# Fitting an antibody to a Nocardioides immunity protein

Our starting design is an antibody Fv, its loops resting against helices and loops of a contact-dependent growth inhibition system immunity protein from Nocardioides. Every structure and outcome here is a model's prediction, untested by experiment.

The starting design: VH: EVQLVQSGAEVKKPGESLRISCKGSGYSFRFFTIEWVRQMPGKGLEWMGDIYPDDSDTNYSPSFQGHVTISADKSISTAYLQWSSLKASDTAMYYCARRPESRYAALRYWGQGTLVTVSS VL: DIVMTQTPLSLPVTPGEPASISCKSSQSLYDSSDNGNALTWYLQKPGQSPQLLIYWADNRASGVPDRFSGSGSGTDFTLKISRVEAEDVGVYYCQNSLVLPLTFGQGTKLEIK

The target: MNKTPALWNLVGIYFNQDWPEDYGSEEASINAFLEDFARERVELQNELKWILDHFHDEDELAAYLDAQGSEYLPPKELGGYRGWLIRILEQVRSAPA

Predicted structure:
């Protein structure tokens, strides 16, 4: 059973191998998800909190996100995978309902 | 920015074949269903059918089943609507549209329309 | 097939006044899985493609002014415009978004008196 189906939609569609051509930035991908999957906003927030509580090192996070279909390697200078997940959570919380 | 750009207007005679196109950009084309909608001159909107480009899963309105063919080429982000033999009653504006997600058929994004005129 | 019936079919309004459009479906549009009513409203302005106004019966689409609101459940739905502006002229359609085939109401033409 997939513990994070909303995250699976986010990363599999908006951070797949074509994402730079289709979206161009983290912010643009997340905004497109919120437009297309508006009803999954709360589920995504809960999933991100669960991941951040359960996985504590970058190798674990990388393996999990890769299994969800992510093709994005977040910059280490911006906090790697953990930093990326925090940025997603912040953007989702601050976006207009 | 999500865009759906349709092929140009067509003037045809009855019995001729036609394929019109709808090219999607600014999103992951293959993961969002493309809907086709007809609007006859002076009339309302009619759903014709749809296609999920990733696997070509296609649904037709009973009114259009067997009269048109819906297809897609995901390698070029393009959906198609095709007739093998046009009739004068096929004169209409044809729109493509895209859902926000596959479960809910609200048509968030629309192409500009393709006017097809079929006359003797 | 779910039949969608709009009333009125023609709606002349004075600018600044409210407008109301009714849409009735022949079957319930309630979706228990998503706990919502799969009823969608569109506006087609003269010479333009349709544009999404309201989805899930009462959610305004991005960029739609707050003078537009949707309400209703089951088989009875209403679109309201609190104060009609000249730019609101066009044909309004409701749509069954619950089951295939997708079906539209006949349209309501809103005009300025």
């Amino acid at each position: 059973m997939n513990k994070t189906p909303a995250l699976w939609n986010l990363v599999g569609i908006y951070f797949n191998q074509d994402w730079p051509e289709d979206y161009g930035s983290e912010e643009a991908s997340i905004n497109a998800f919120l437009e297309d999957f508006a009803r999954e906003r709360v589920e995504l927030q809960n999933e991100l909190k669960w991941i951040l509580d359960h996985f504590h090192d970058e190798d674990e996070l990388a393996a999990y996100l890769d299994a969800q279909g992510s093709e994005y390697l977040p910059p280490k200078e911006l906090g790697g995978y953990r930093g990326w997940l925090i940025r997603i959570l912040e953007q989702v919380r601050s976006a207009p309902a | 920015e999500v865009q759906l750009v349709q092929s140009g207007a067509e003037v045809k005679k009855p019995g001729e074949s036609l394929r019109i196109s709808c090219k999607g950009s600014g999103y992951s084309f293959r993961f969002f269903t493309i809907e086709w909608v007809r609007q006859m001159p002076g009339k309302g909107l009619e759903w014709m059918g749809d296609i999920y480009p990733d696997d070509s899963d296609t649904n037709y309105s009973p009114s259009f089943q067997g009269h048109v063919t819906i297809s897609a080429d995901k390698s070029i982000s393009t959906a198609y609507l095709q007739w093998s033999s046009l009739k004068a009653s096929d004169t209409a504006m044809y729109y493509c549209a895209r859902r926000p997600e596959s479960r809910y058929a609200a048509l968030r994004y629309w192409g500009q329309g393709t006017l097809v005129t079929v006359s003797s | 097939d779910i039949v969608m019936t709009q009333t009125p079919l023609s709606l002349p309004v004075t600018p600044g006044e409210p407008a109301s459009i009714s849409c009735k479906s022949s079957q319930s549009l309630y979706d228990s899985s998503d706990n919502g009513n799969a009823l969608t409203w569109y506006l087609q302005k003269p010479g333009q493609s349709p544009q999404l106004l309201i989805y899930w019966a009462d959610n305004r689409a991005s960029g739609v002014p707050d003078r537009f609101s949707g309400s209703g459940s089951g088989t009875d739905f209403t679109l309201k415009i609190s104060r009609v502006e000249a730019e609101d002229v066009g044909v309004y359609y409701c749509q069954n978004s619950l089951v295939l085939p997708l079906t539209f109401g006949q349209g309501t033409k809103l005009e300025i008196k």

Numbering runs sequentially along each chain. Heavy Phe31 and Phe32 cover target Ile13, while heavy Ser28 hydrogen-bonds nearby. Heavy Arg98, Arg103 and Arg108 form salt bridges with target Asp36, Glu40 and Glu35, respectively, and light Trp56 lies against target Arg39. Each variant builds on the best design so far, which we call the parent sequence.

## Heavy E101P/S102K

Heavy Glu101 touches target Phe37 and sits near the like-charged target Glu40; heavy Ser102 has no lasting partner. Following E101P/S102K, the predicted complex is less stable, so the parent sequence stays. The variant cannot be placed reliably, and we cannot separate the changes.

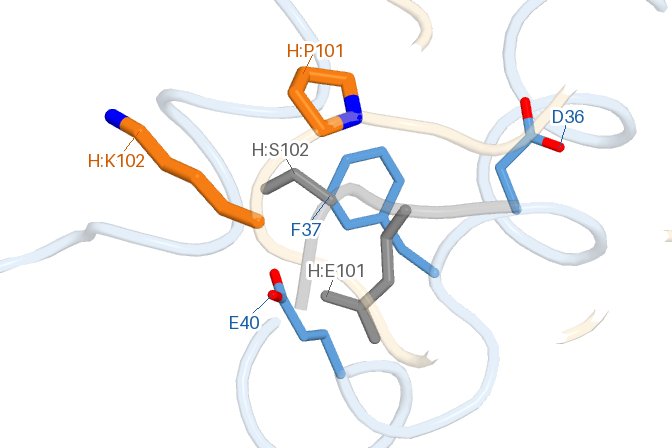
Heavy E101P/S102K overlaid on the earlier pose, with old side chains gray, new ones orange, and target Asp36, Phe37 and Glu40 blue. In every panel, a dashed line is a polar contact in that particular model; the text counts only contacts that most of the models share.

## Heavy E101P/R108K

The same proline now accompanies a change at heavy Arg108, the partner of target Glu35. Here is the call: predicted binding is up, and both changes carry forward. Heavy Pro101 nestles against target Ile13 and Phe37, and heavy Lys108 preserves the salt bridge. Trading a repelled acid for a nonpolar ring plausibly helps, though neither change is tested alone.

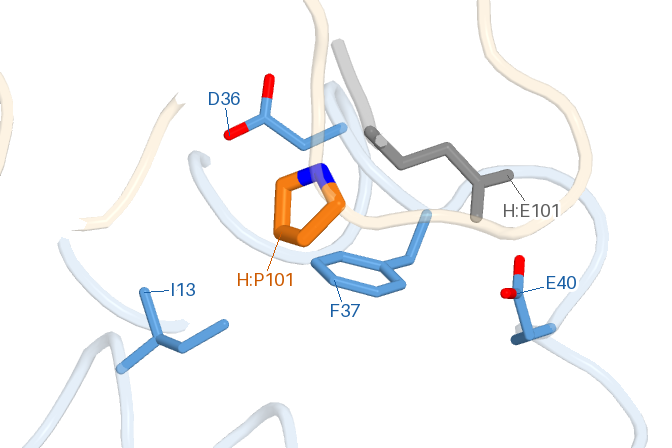
Heavy E101P with target Ile13, Asp36, Phe37 and Glu40.

## Heavy Y104F/light Y55E

Both tyrosines lean on target Arg39, and heavy Tyr104 also meets target Glu40. With these changes, modelled binding weakens, and we keep neither. The replacements make no lasting contact, suggesting that one or both tyrosines help seat this region.

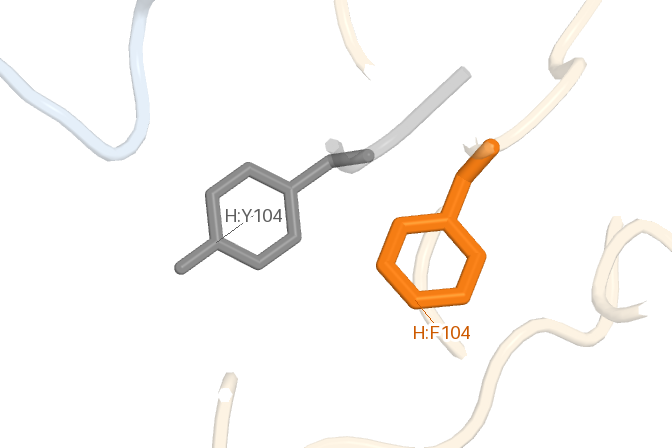
Heavy Y104F, with the old binder overlaid on the new pose.

## Heavy F31Y/Y104K

Heavy Phe31 touches target Ile13 and Asn16, while heavy Tyr104 touches target Arg39 and Glu40. Following F31Y/Y104K, the computed complex is much less stable, and the pair is dropped. No dependable pose emerges. A hydroxyl beside target Ile13 or a positive charge beside target Arg39 could be responsible.

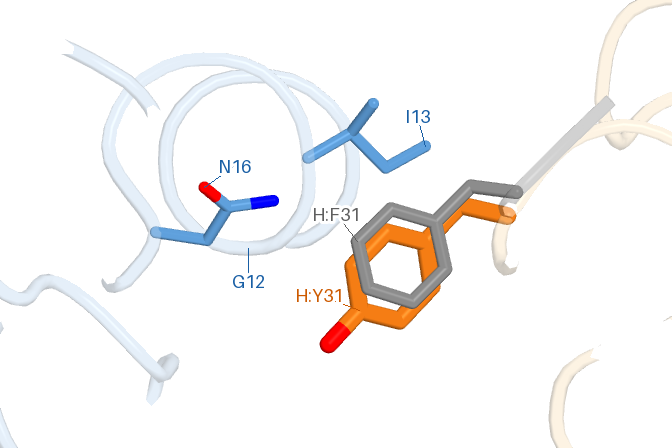
Heavy F31Y with target Gly12, Ile13 and Asn16.

## Heavy S28D

Heavy Ser28 hydrogen-bonds to target Asn16, Asp22 and Tyr23. The call for S28D: predicted binding is sharply down, so serine stays. The variant's placement is uncertain, but aspartate probably fails because it cannot donate serine's hydrogen bond and repels target Asp22.

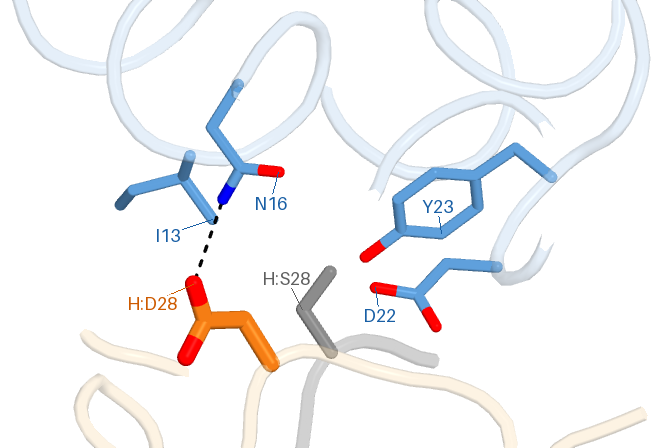
Heavy S28D with target Ile13, Asn16, Asp22 and Tyr23.

## Heavy S102I/light Y55N

Heavy Ser102 now touches target Phe37 and hydrogen-bonds to target Glu40; light Tyr55 flanks target Arg39. With this pair, expected binding weakens, and the parent sequence stands. Heavy Ile102 retains the nonpolar contact without the hydrogen bond, while light Asn55 and heavy Tyr104 lose touch with target Arg39. Any of these losses might matter.

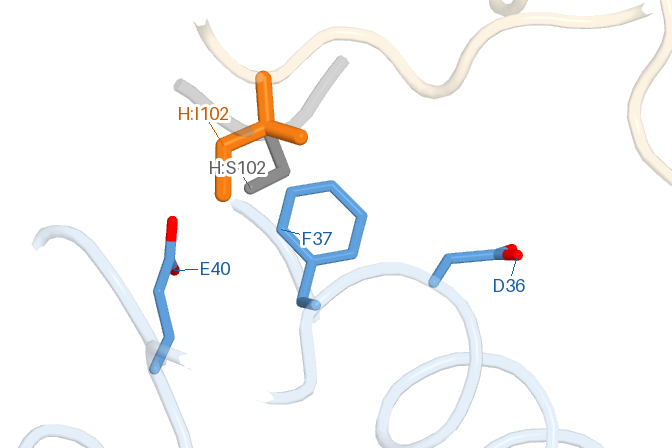
Heavy S102I with target Asp36, Phe37 and Glu40.

## Heavy F31R/K108Y

Heavy Phe31 rests against target Ile13 and Asn16, and heavy Lys108 pairs with target Glu35. Following F31R/K108Y, the modelled complex is far less stable, and neither change survives. Without a trustworthy pose, we can only infer a cost from putting charge on a nonpolar patch, removing a salt bridge, or both.

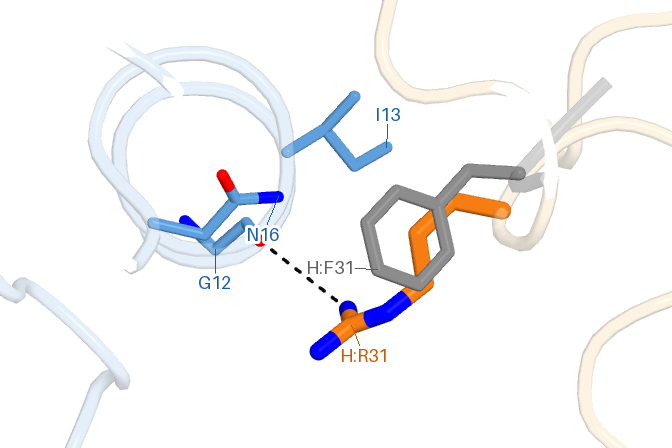
Heavy F31R with target Gly12, Ile13 and Asn16.

## Light N59D

Light Asn59 only grazes target Arg39. Our call for N59D: predicted binding is up, and the change joins the parent sequence. Light Asp59 settles against that arginine and forms a salt bridge. The side chain's size hardly differs, so complementary charge is the likely reason.

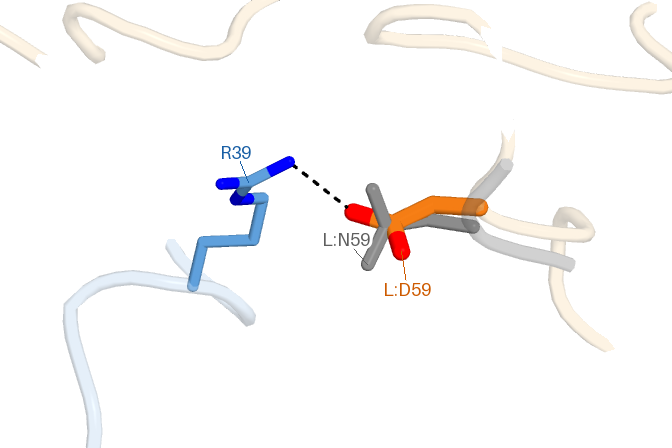
Light N59D with target Arg39.

## Heavy S102K/light G36D

Heavy Ser102 engages target Phe37 and Glu40; light Gly36 has no regular partner. With these changes, computed binding weakens greatly, and both are discarded. Light Asp36 gains a salt bridge to target Arg39, as does heavy Arg103 to target Glu40. But heavy Lys102 holds nothing and heavy Pro101 leaves target Ile13, so the losses apparently outweigh the new bridges.

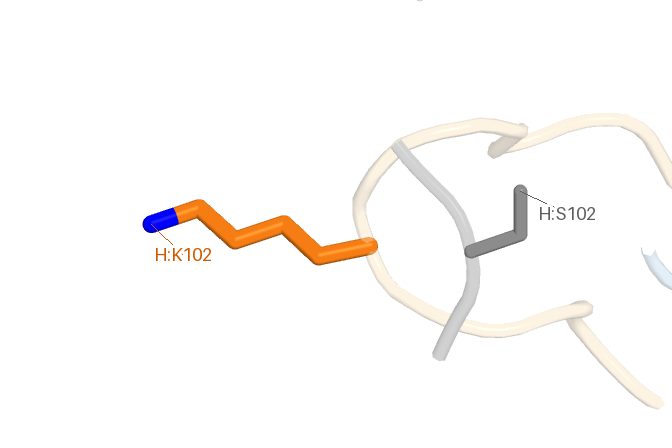
Heavy S102K, with the old binder superimposed on the new pose.

## Heavy S102K

Now heavy Ser102, still against target Phe37 and Glu40, changes alone. Following S102K, the predicted complex is much less stable, so serine remains. No convincing pose appears. Despite the acids nearby, lysine may simply be too long for this spot.

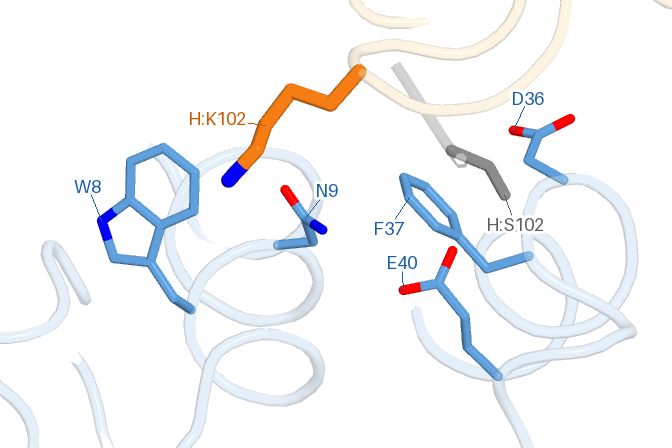
Heavy S102K overlaid on the earlier pose, with target Trp8, Asn9, Asp36, Phe37 and Glu40.

## Heavy P100L

Heavy Pro100 sits against target Asp36. Here is the call for P100L: modelled binding is down, and we keep proline. Leucine reaches the same aspartate, but heavy Phe32 loses it and heavy Pro101 shifts to it from target Ile13. Proline's rigidity probably helps position its neighbors.

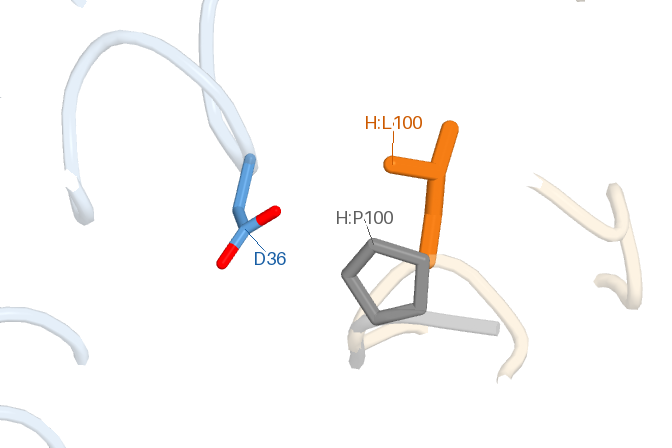
Heavy P100L with target Asp36.

## Heavy D54G/light S33D

Neither heavy Asp54 nor light Ser33 touches the target consistently. With this pair, predicted binding improves, and both carry forward. The replacements make no lasting contact either, yet heavy Arg30 gains a salt bridge to target Asp18, while heavy Ser28 loses its packing against target Tyr23. The benefit seems indirect, and we cannot assign it to either change.

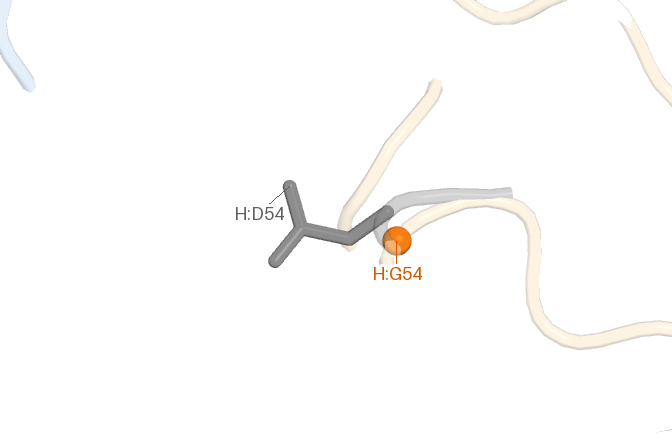
The site of heavy D54G.

## Heavy A105S

Heavy Ala105 has no persistent target contact. Following A105S, the computed complex is less stable, so alanine stays. Serine finds no partner, and light Asp59 fits less closely against target Arg39. The contacts do not explain that link.

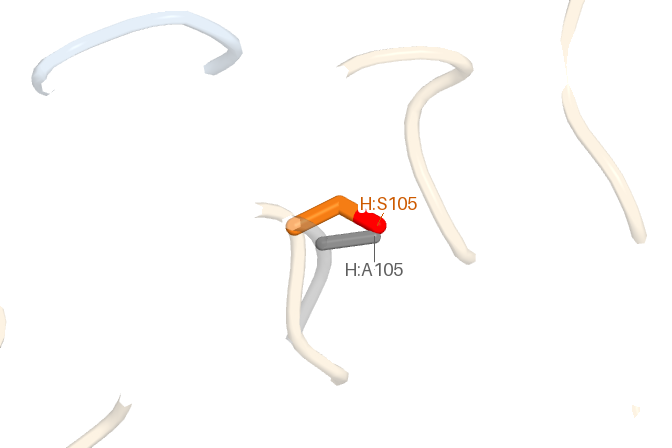
The site of heavy A105S.

## Heavy S102K in the updated parent sequence

Heavy Ser102 still meets target Phe37 and Glu40. The call in this background: expected binding is steeply down, and the change is rejected. Lysine makes no lasting contact, and heavy Tyr104 releases target Arg39 and Glu40, suggesting a disturbance that spreads along the loop.

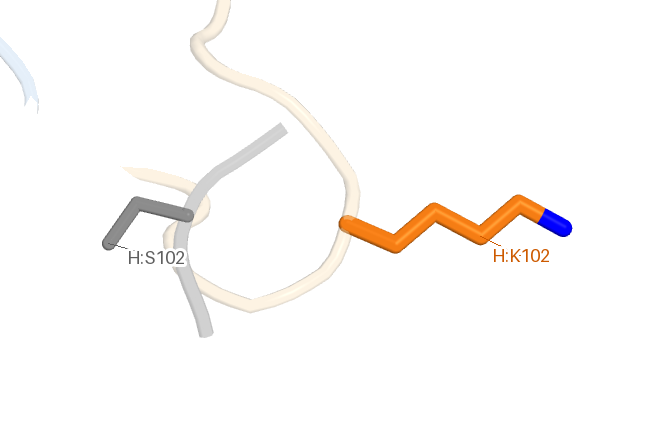
Heavy S102K, with the old binder placed on the new pose.

## Heavy S102K/light Y30F

This variant replaces the same serine beside target Phe37 and Glu40, plus light Tyr30, which has no regular partner. With both changes, modelled binding weakens markedly, and the parent sequence holds. Neither replacement engages the target, and heavy Pro100 loses target Asp36. Given its behavior alone, lysine is the likelier cause.

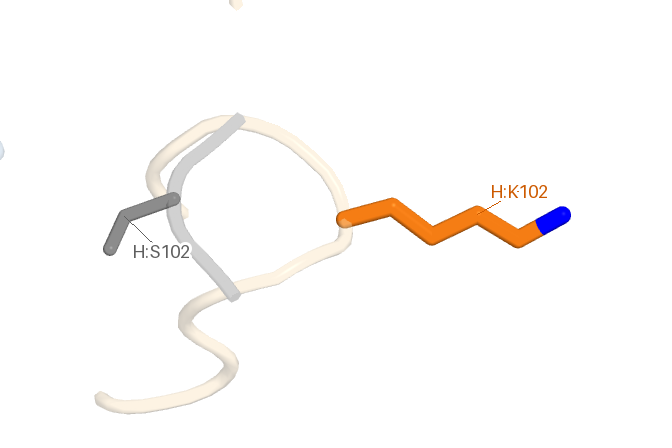
Heavy S102K, with the old binder aligned to the new pose.

## Light D34E

Light Asp34 has no lasting contact in the parent sequence. Following D34E, the predicted complex is less stable, so aspartate stays. Light Glu34 gains a backbone hydrogen bond with target Arg39, but heavy Ser102 and Tyr104 lose their hold on target Glu40, apparently a poor trade.

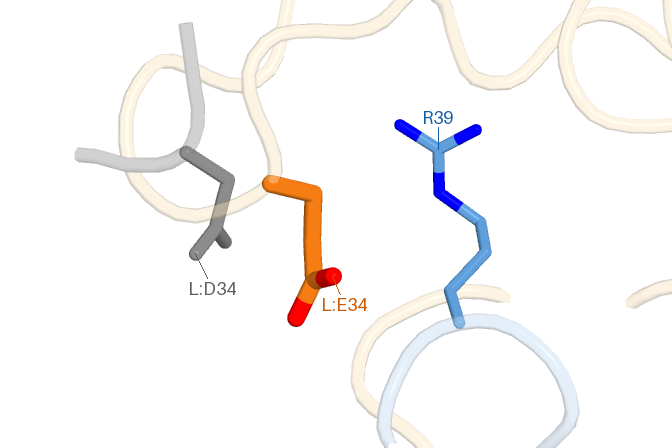
Light D34E with target Arg39.

## The resulting design

The best design combines heavy D54G/E101P/R108K with light S33D/N59D. It is predicted to bind far better than the start, with a confidently modelled interface.

Its sequence: VH: EVQLVQSGAEVKKPGESLRISCKGSGYSFRFFTIEWVRQMPGKGLEWMGDIYPGDSDTNYSPSFQGHVTISADKSISTAYLQWSSLKASDTAMYYCARRPPSRYAALKYWGQGTLVTVSS VL: DIVMTQTPLSLPVTPGEPASISCKSSQSLYDSDDNGNALTWYLQKPGQSPQLLIYWADDRASGVPDRFSGSGSGTDFTLKISRVEAEDVGVYYCQNSLVLPLTFGQGTKLEIK

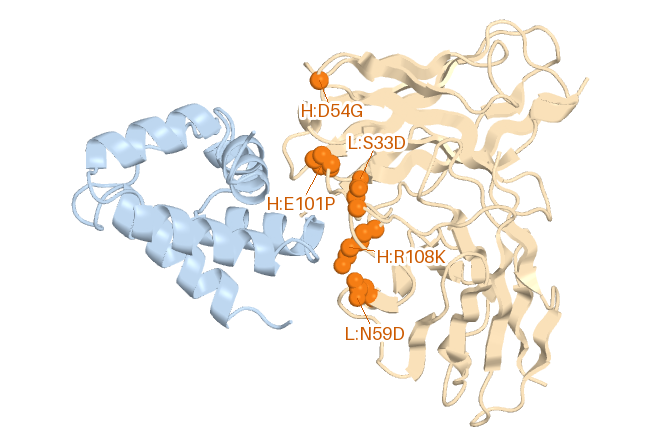
The whole final complex, with the target pale blue, the binder pale orange, and side chains that differ from the start as orange spheres.

## What this target wants

The predictions favor nonpolar rings over target Ile13, Tyr14 and Phe37, supplied by heavy Phe31, Phe32 and Pro101, with rigid heavy Pro100 alongside. They favor small hydroxyl side chains at heavy 28 and 102, where serines hydrogen-bond to target Asp22 and Glu40.

Around these, the preferred design matches charges: heavy Arg30, Arg98, Arg103 and Lys108 meet target Asp18, Asp36, Glu43 and Glu35, respectively. Target Arg39 is best served by an acid at light 59 and the aromatic rings of light Tyr55, light Trp56 and heavy Tyr104.

Above all, the predictions argue against aspartate at heavy 28 and lysine at heavy 102. They also disfavor leucine at heavy 100 and, on the evidence of paired changes only, replacing the contacting aromatics. A new salt bridge is expected to help most when the existing contacts stay in place.